Designing a minibinder for N-acetylglutamate synthase

How does a small protein hold on to a surface where greasy side chains, positive charges and exposed backbone lie side by side? This site on N-acetylglutamate synthase from Rhodobacterales offers a helical patch of alanine, proline and leucine, bordered by arginines, a lysine and a glycine-rich loop. A binder has to cover the nonpolar parts while giving the polar groups something in return for the water they lose.

The target sequence is: MSAAPGLTVAEAIDAADLDAVRDLCREYRAFLAALPAPDCDAVLHGYAPPVFDRLLDTLAQDHARPRGCLKLARQNGKPVGCGMARTLTPGVAEIKRLYVRPAARGTGTGRALMTALIDTCRTDGFARIVMDTGKPMAPAARLYLSLGFRTRGPYHDLPPDVAARMVFFEMDL

The starting binder, 83 residues long, is: SEERTERFIAAVDASPNLTDVDRAFFRIFIPQYFEGYPFNFAAPFLDRNDPEDREFLRYVAALAELLERRTGISGRVTIDAFD

The two are predicted to dock like this:
Amino acid sequence: MSAAPGLTVAEAIDAADLDAVRDLCREYRAFLAALPAPDCDAVLHGYAPPVFDRLLDTLAQDHARPRGCLKLARQNGKPVGCGMARTLTPGVAEIKRLYVRPAARGTGTGRALMTALIDTCRTDGFARIVMDTGKPMAPAARLYLSLGFRTRGPYHDLPPDVAARMVFFEMDL
Amino acid sequence: SEERTERFIAAVDASPNLTDVDRAFFRIFIPQYFEGYPFNFAAPFLDRNDPEDREFLRYVAALAELLERRTGISGRVTIDAFD
Repeated sequence: MSAAPGLTVAEAIDAADLDAVRDLCREYRAFLAALPAPDCDAVLHGYAPPVFDRLLDTLAQDHARPRGCLKLARQNGKPVGCGMARTLTPGVAEIKRLYVRPAARGTGTGRALMTALIDTCRTDGFARIVMDTGKPMAPAARLYLSLGFRTRGPYHDLPPDVAARMVFFEMDL
Repeated sequence: SEERTERFIAAVDASPNLTDVDRAFFRIFIPQYFEGYPFNFAAPFLDRNDPEDREFLRYVAALAELLERRTGISGRVTIDAFD
């Protein structure tokens, strides 16, 4: 319900915001890479360094309103987390790269980011949100379920061994 | 272990003290526990000041203790102190 004092979540717009989101995305990728094999391989699928660098270069364009959105959380002005959404197919948004720095863990920042993403997708006229997470990140699943997501089958074409180590979610808006 | 998974899920489903959200979560969690996944429950997705999150962590701790007692497997669940 209420966010911690000093916590803000807003669209990442200016160059400083976008640089902060890029840094958070690099930290997120590093976190995924540190997971024990084979889970690190499953969750890094598609994040090879050249592909990832291009992703960071085009973040603002790829997540521009109203076809997407890009959220930055700050605690007392300091960047502490991000999350983003983009159009997957007409009427369907995909949330990706929800990440909160360790210093802000346990503060409700993940819920604040997800609430902002959901509210923006609803305002922009999406009918549904989809997302996935690796099985080792099971605590995140509780947050998603509490927000109204339910589990579903894969919505990507993924190698079966990668898909088997993921959980997929959807929410009607 | 499929039988164990189903028995623990049945017990979770029958518990009167869990919310529907927590039951849905434990249906995801229990099979992953038996697959060998380690978990850290002080992650970015909880609020230390939220009574529902604190109660949820009590259930996780209780279930982890029960699972360790019944299986002999330890070290799979970490709950970071909030202070």

Every structure here is a prediction, and every change in binding is a model's judgment of that structure rather than a measurement. Each design is made from the best one so far, the incumbent, and compared with it. Target residues are called such throughout, and all others belong to the binder.

1. What does I28->Q do in the binder's second helix? Predicted affinity falls sharply. I28 rests against target T151 and F169, whereas with glutamine the model finds no reliable way to dock the binder. A polar amide is probably a poor substitute for a branched hydrocarbon beside an aromatic ring. The starting design remains the incumbent.

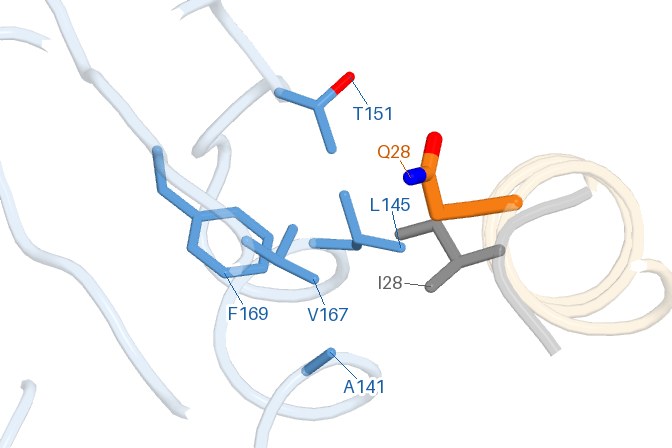
I28->Q near target A141, L145, T151, V167 and F169, with the old side chain in gray, the new one in orange and target residues in blue. The close-ups each come from a single predicted structure, whose polar contacts are dashed; the text goes by what most predictions agree on, which may be fewer bonds.

2. One turn along the helix, how does Q32->D fare? It ranks worse and is set aside. Q32 lies against target K135, and the aspartate keeps that contact while forming salt bridges with target K135 and R165. But the binder shifts: although I28 and F29 find new packing, E35 and Y37 lose target K135, and F25 loses target A141. The new charge pairs apparently do not repay the rearrangement.

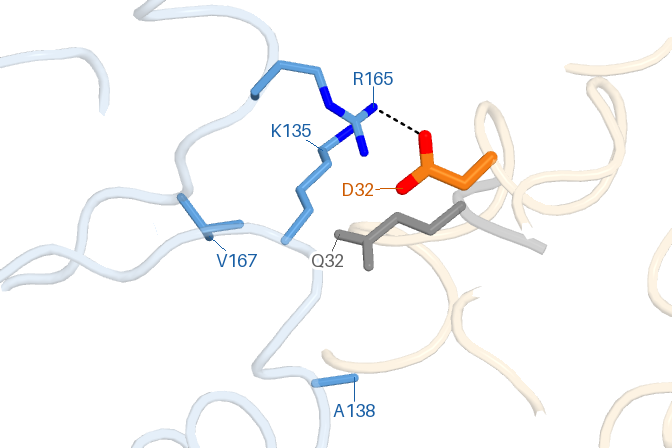
Q32->D with target K135, A138, R165 and V167.

3. What happens with R48->Y, in the loop before the third helix? Predicted binding is essentially unchanged, and the incumbent stays. Tyrosine gives up the arginine's hydrogen bond to the backbone of target R105 and leans on that residue instead, while E52 gains a backbone hydrogen bond to target R142. The main-chain hydrogen bond between position 48 and target G106 survives, which may be why so different a side chain is tolerated.

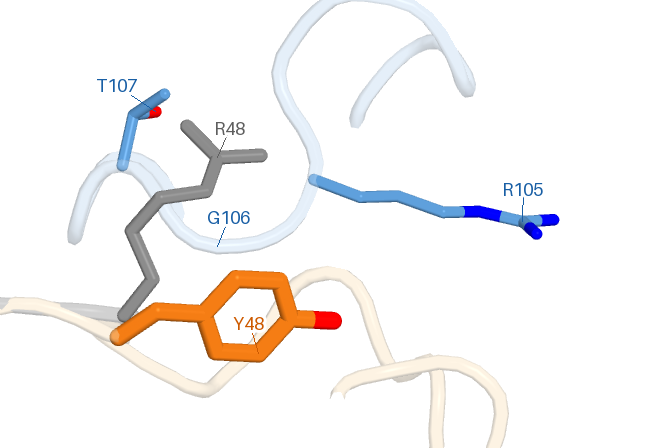
R48->Y beside target R105, G106 and T107.

4. How does the first strand respond to F41->L? This design is a far poorer predicted binder. F41 sits against target P139, and the leucine version has no dependable docked arrangement. Aromatic faces pair well with proline rings, so being hydrophobic is probably not enough here.

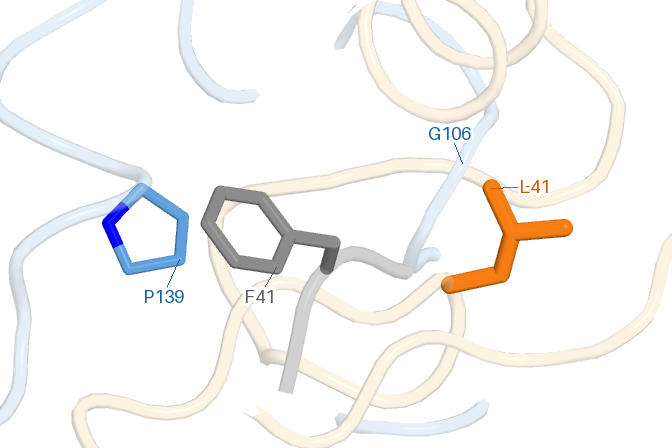
F41->L, laid onto the earlier design's pose, with target G106 and P139.

5. What should we expect from F56->D in the third helix? It is predicted to destabilize the complex severely. The ring of F56 lies along target R142. An aspartate could in principle pair with that arginine, yet the model can no longer place the binder with confidence. Arginine also offers a flat face and a hydrocarbon stem, which a ring probably covers better than a short acid can.

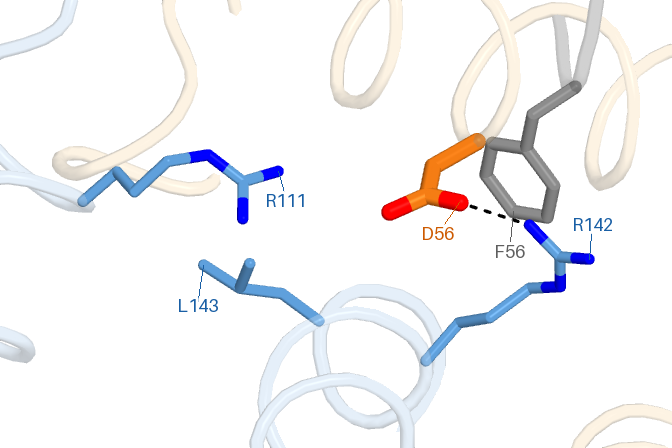
F56->D with target R111, R142 and L143.

6. Back on the strand, what comes of F41->W? Predicted binding is greatly reduced. Tryptophan only grazes target P139, where phenylalanine sits snugly, and nearby F39 loses its contact with target A138. Taken with the leucine result, this suggests that the position needs the particular size and shape of phenylalanine.

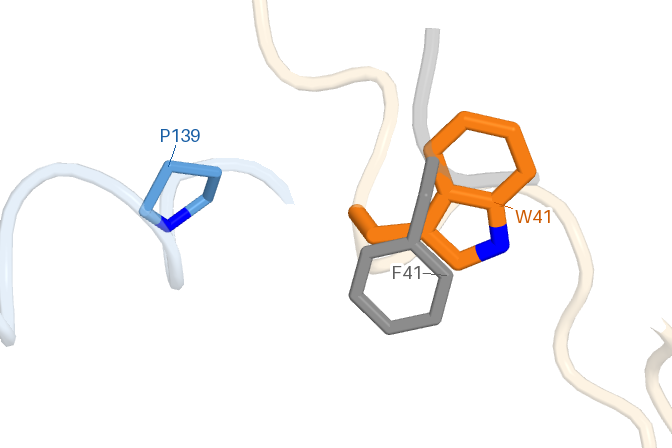
F41->W at target P139, with the old binder laid onto the new pose.

7. What of the loop mutations Y37->N + P44->H? Together they rank far worse. In the incumbent, Y37 hydrogen-bonds to target D39 and R165 and nestles against target D39, K135 and P136. P44 touches target V100 and R105 and has a main-chain hydrogen bond with target G110. No convincing complex emerges for the new design. Asparagine lacks tyrosine's reach and histidine lacks proline's rigidity, but we cannot tell which loss matters more.

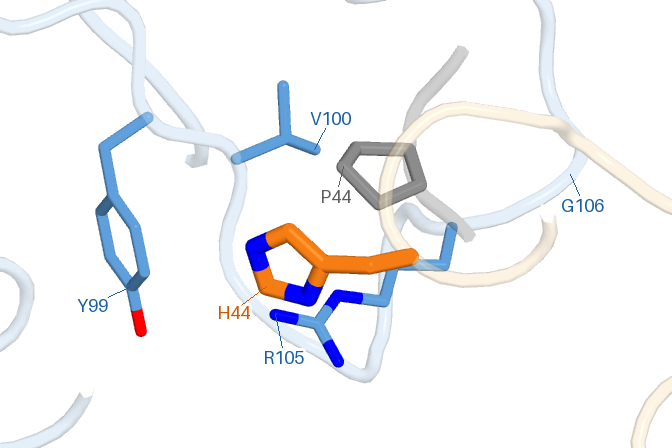
P44->H, laid onto the earlier design's pose, with target Y99, V100, R105 and G106.

8. How does a neutral polar side chain do in F56->Q? Predicted affinity drops steeply. The ring that covers target R142 is gone, and the binder's placement becomes uncertain. Since glutamine fares as badly in broad terms as aspartate, the likelier cause in both cases is the missing ring rather than an added charge.

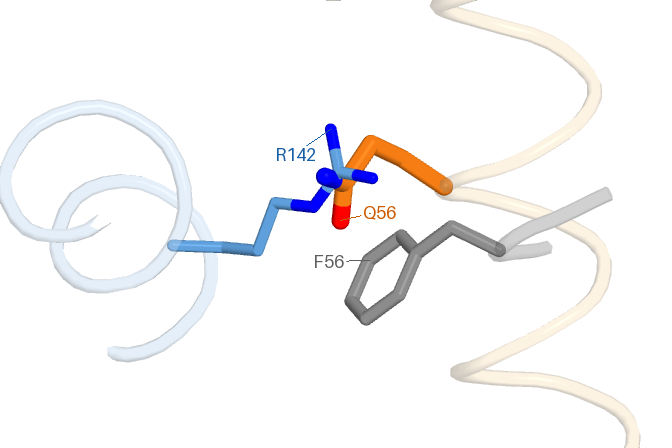
F56->Q, laid onto the earlier design's pose, beside target R142.

9. Where does F25->N + A42->D leave us? With a much poorer predicted binder. F25, on the second helix, spreads across target A138, P139, A141 and R142, while the loop residue A42 only brushes target R105 and G106. After the mutations, the model settles on no trustworthy arrangement. Losing that broad aromatic contact is the natural suspect, though this pair cannot establish it.

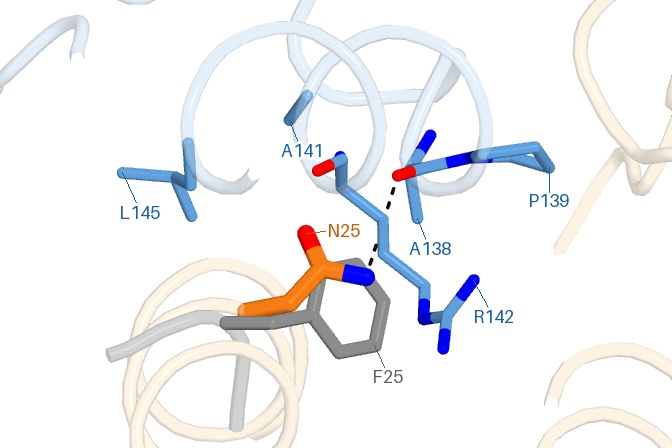
F25->N among target A138, P139, A141, R142 and L145.

10. What is the effect of N17->D + E52->D? Predicted binding is improved, and this design becomes the incumbent, carrying both mutations forward. Loop position 17 has no lasting contact with the target before or after. In the third helix, E52 scarcely reaches target R142, whereas D52 makes a backbone hydrogen bond to it; meanwhile P44 loses its bond to target G110. A similar bond to target R142 brings no gain in design 3, so it may not be the explanation. Extra negative charge at position 17 could suit this basic site, but neither mutation can be credited alone.

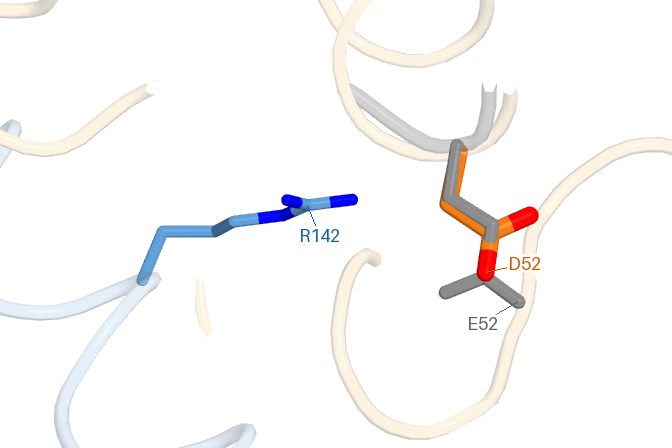
E52->D beside target R142.

11. How does the second helix take A24->W + F25->W? The design ranks about level with the incumbent and is not kept. A24 touches only target L145, while W24 also reaches target A141 and T151. W25 keeps target A141 and R142 and gains target L145, leaving target A138 and P139 to I28. However, V21 comes away from target L145 and S146, and D22 loses its salt bridge with target R142. The gains and losses seem to cancel.

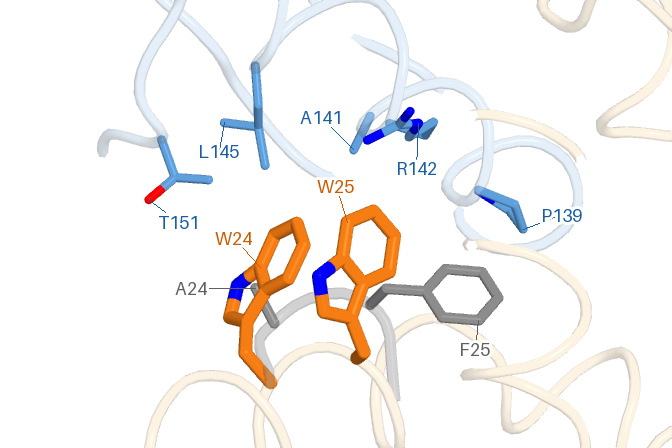
A24->W + F25->W with target P139, A141, R142, L145 and T151, the old binder laid onto the new pose.

12. What if one loop gains an acid and another loses one, in P44->D + D80->A? Predicted affinity hardly moves, and the incumbent stands. Position 44 trades contact with target V100 for contact with target R105, while alanine removes the salt bridge that D80 makes to that same arginine. Y37 also loses its hydrogen bond to target D39. Proline is apparently not essential here, although the mutations might be offsetting each other.

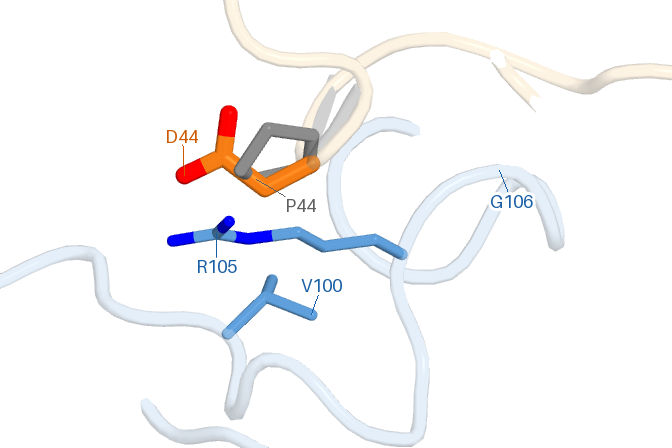
P44->D near target V100, R105 and G106.

13. What follows from trimming two charged side chains, with E35->A + R48->A? Predicted binding stays about the same, so neither mutation is adopted. E35, in the second helix, gives up its salt bridge with target K135. A48 loses the arginine's hydrogen bond to target R105 but keeps the main-chain bond to target G106. Arginine, tyrosine and alanine all preserve that bond, suggesting that the backbone does the work at position 48.

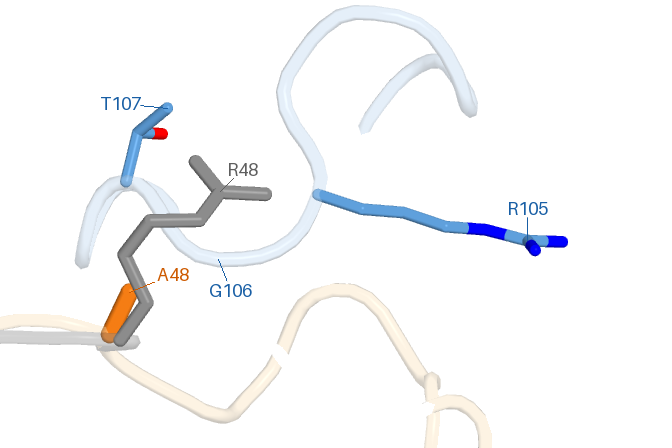
R48->A beside target R105, G106 and T107.

14. How does a more hydrophobic second helix, with A24->V + E35->F, compare? It ranks far worse. The incumbent has A24 against target L145 and E35 paired with target K135, while the new design yields no credible docking. Valine branches close to the backbone and suits helices less well than alanine, and phenylalanine puts a bulky ring where a charge was. Either could be responsible.

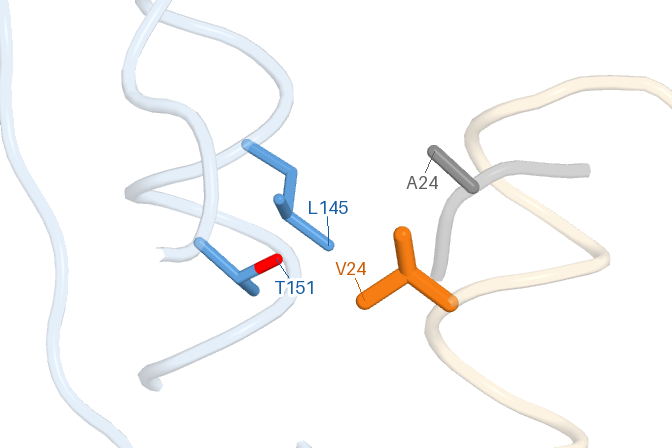
A24->V near target L145 and T151.

15. What does altering loop flexibility through A43->G + D80->P bring? The pair is predicted to destabilize the complex strongly. A43 touches target R105 and shares a main-chain hydrogen bond with target G106, and D80 pairs with target R105; neither replacement keeps a steady contact. The binder shifts and finds some new contacts, but D22 parts from target R142, and F25 from target P139 and A141. Glycine may loosen one loop or proline distort the other, and their effects cannot be separated.

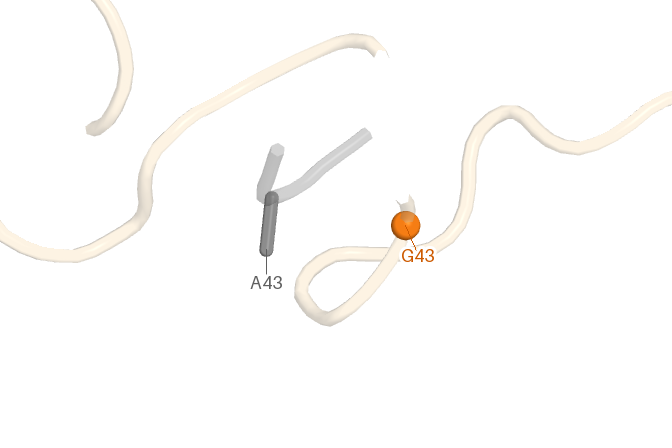
A43->G, with the old binder laid onto the new pose and no target residue close enough to draw.

16. And E35->Y on its own? Predicted affinity falls a long way. The salt bridge with target K135 disappears, and tyrosine finds no steady partner. The binder slides much as in design 15, bringing I28 to target V167 and F29 to target A141 while breaking the D22 salt bridge and part of the F25 packing. Alanine also removes the bridge at position 35 in design 13, without evident cost, so the large ring is the likelier problem. That would fit design 14 too.

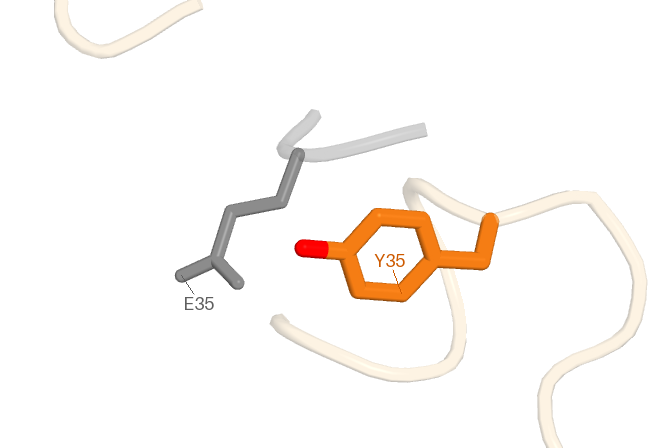
E35->Y, with the old binder laid onto the new pose and no target residue within drawing distance.

17. What does an acid in the middle of the second helix, F25->E, do? It makes a far poorer predicted binder. F25 covers target P139, A141 and R142, and with glutamate there the model cannot dock the binder convincingly. Despite the nearby arginine, this patch is largely nonpolar, and burying a carboxylate on it is probably costly. The asparagine and tryptophan designs, though each carries a second mutation, also fit a preference for an aromatic ring.

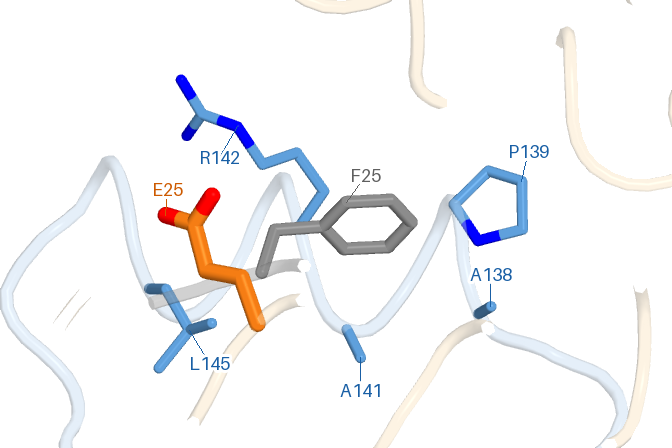
F25->E among target A138, P139, A141, R142 and L145.

18. What about reversing a charge on the third helix with R70->E? Predicted affinity rises, and this design becomes the incumbent. Neither arginine nor glutamate here makes lasting contact with the target, so the contacts do not explain the gain. A more negative binder may be better attracted to this positive site, but that remains an inference.

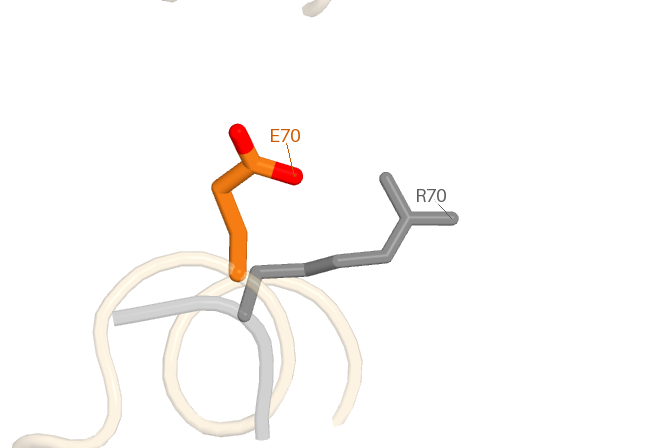
R70->E, with no target residue near enough to be shown.

The best design overall carries N17->D + E52->D + R70->E. It ranks far better than the start, and its interface is predicted with confidence.

Its sequence is: SEERTERFIAAVDASPDLTDVDRAFFRIFIPQYFEGYPFNFAAPFLDRNDPDDREFLRYVAALAELLERETGISGRVTIDAFD

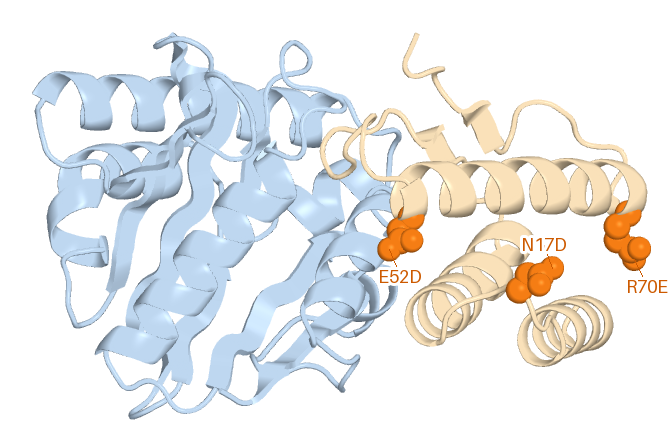
The whole final complex, with the target in pale blue, the binder in pale orange and the side chains that differ from the start as orange spheres.

What, then, does this target want from a binder? The predictions favor a closely fitted nonpolar core: an aromatic ring at position 25 over target A141 and R142, a hydrophobic side chain such as isoleucine at 28 against target T151 and F169, phenylalanine at 41 on target P139, and phenylalanine at 56 along target R142. They also favor keeping Y37 and A43, though that evidence comes only from paired mutations. The binder's loop meets target G106, T107 and G108 through main-chain hydrogen bonds, and the side chains at 44 and 48 appear to have some freedom.

Around this core, the favored design has D22 and D53 paired with target R142, D52 alongside, and added negative charge away from the contact surface. The predictions argue against polar replacements in the core, even beside an arginine, and against leucine or tryptophan at 41, bulky rings at 35, and a new salt bridge at 32 that comes with a shift of the whole binder.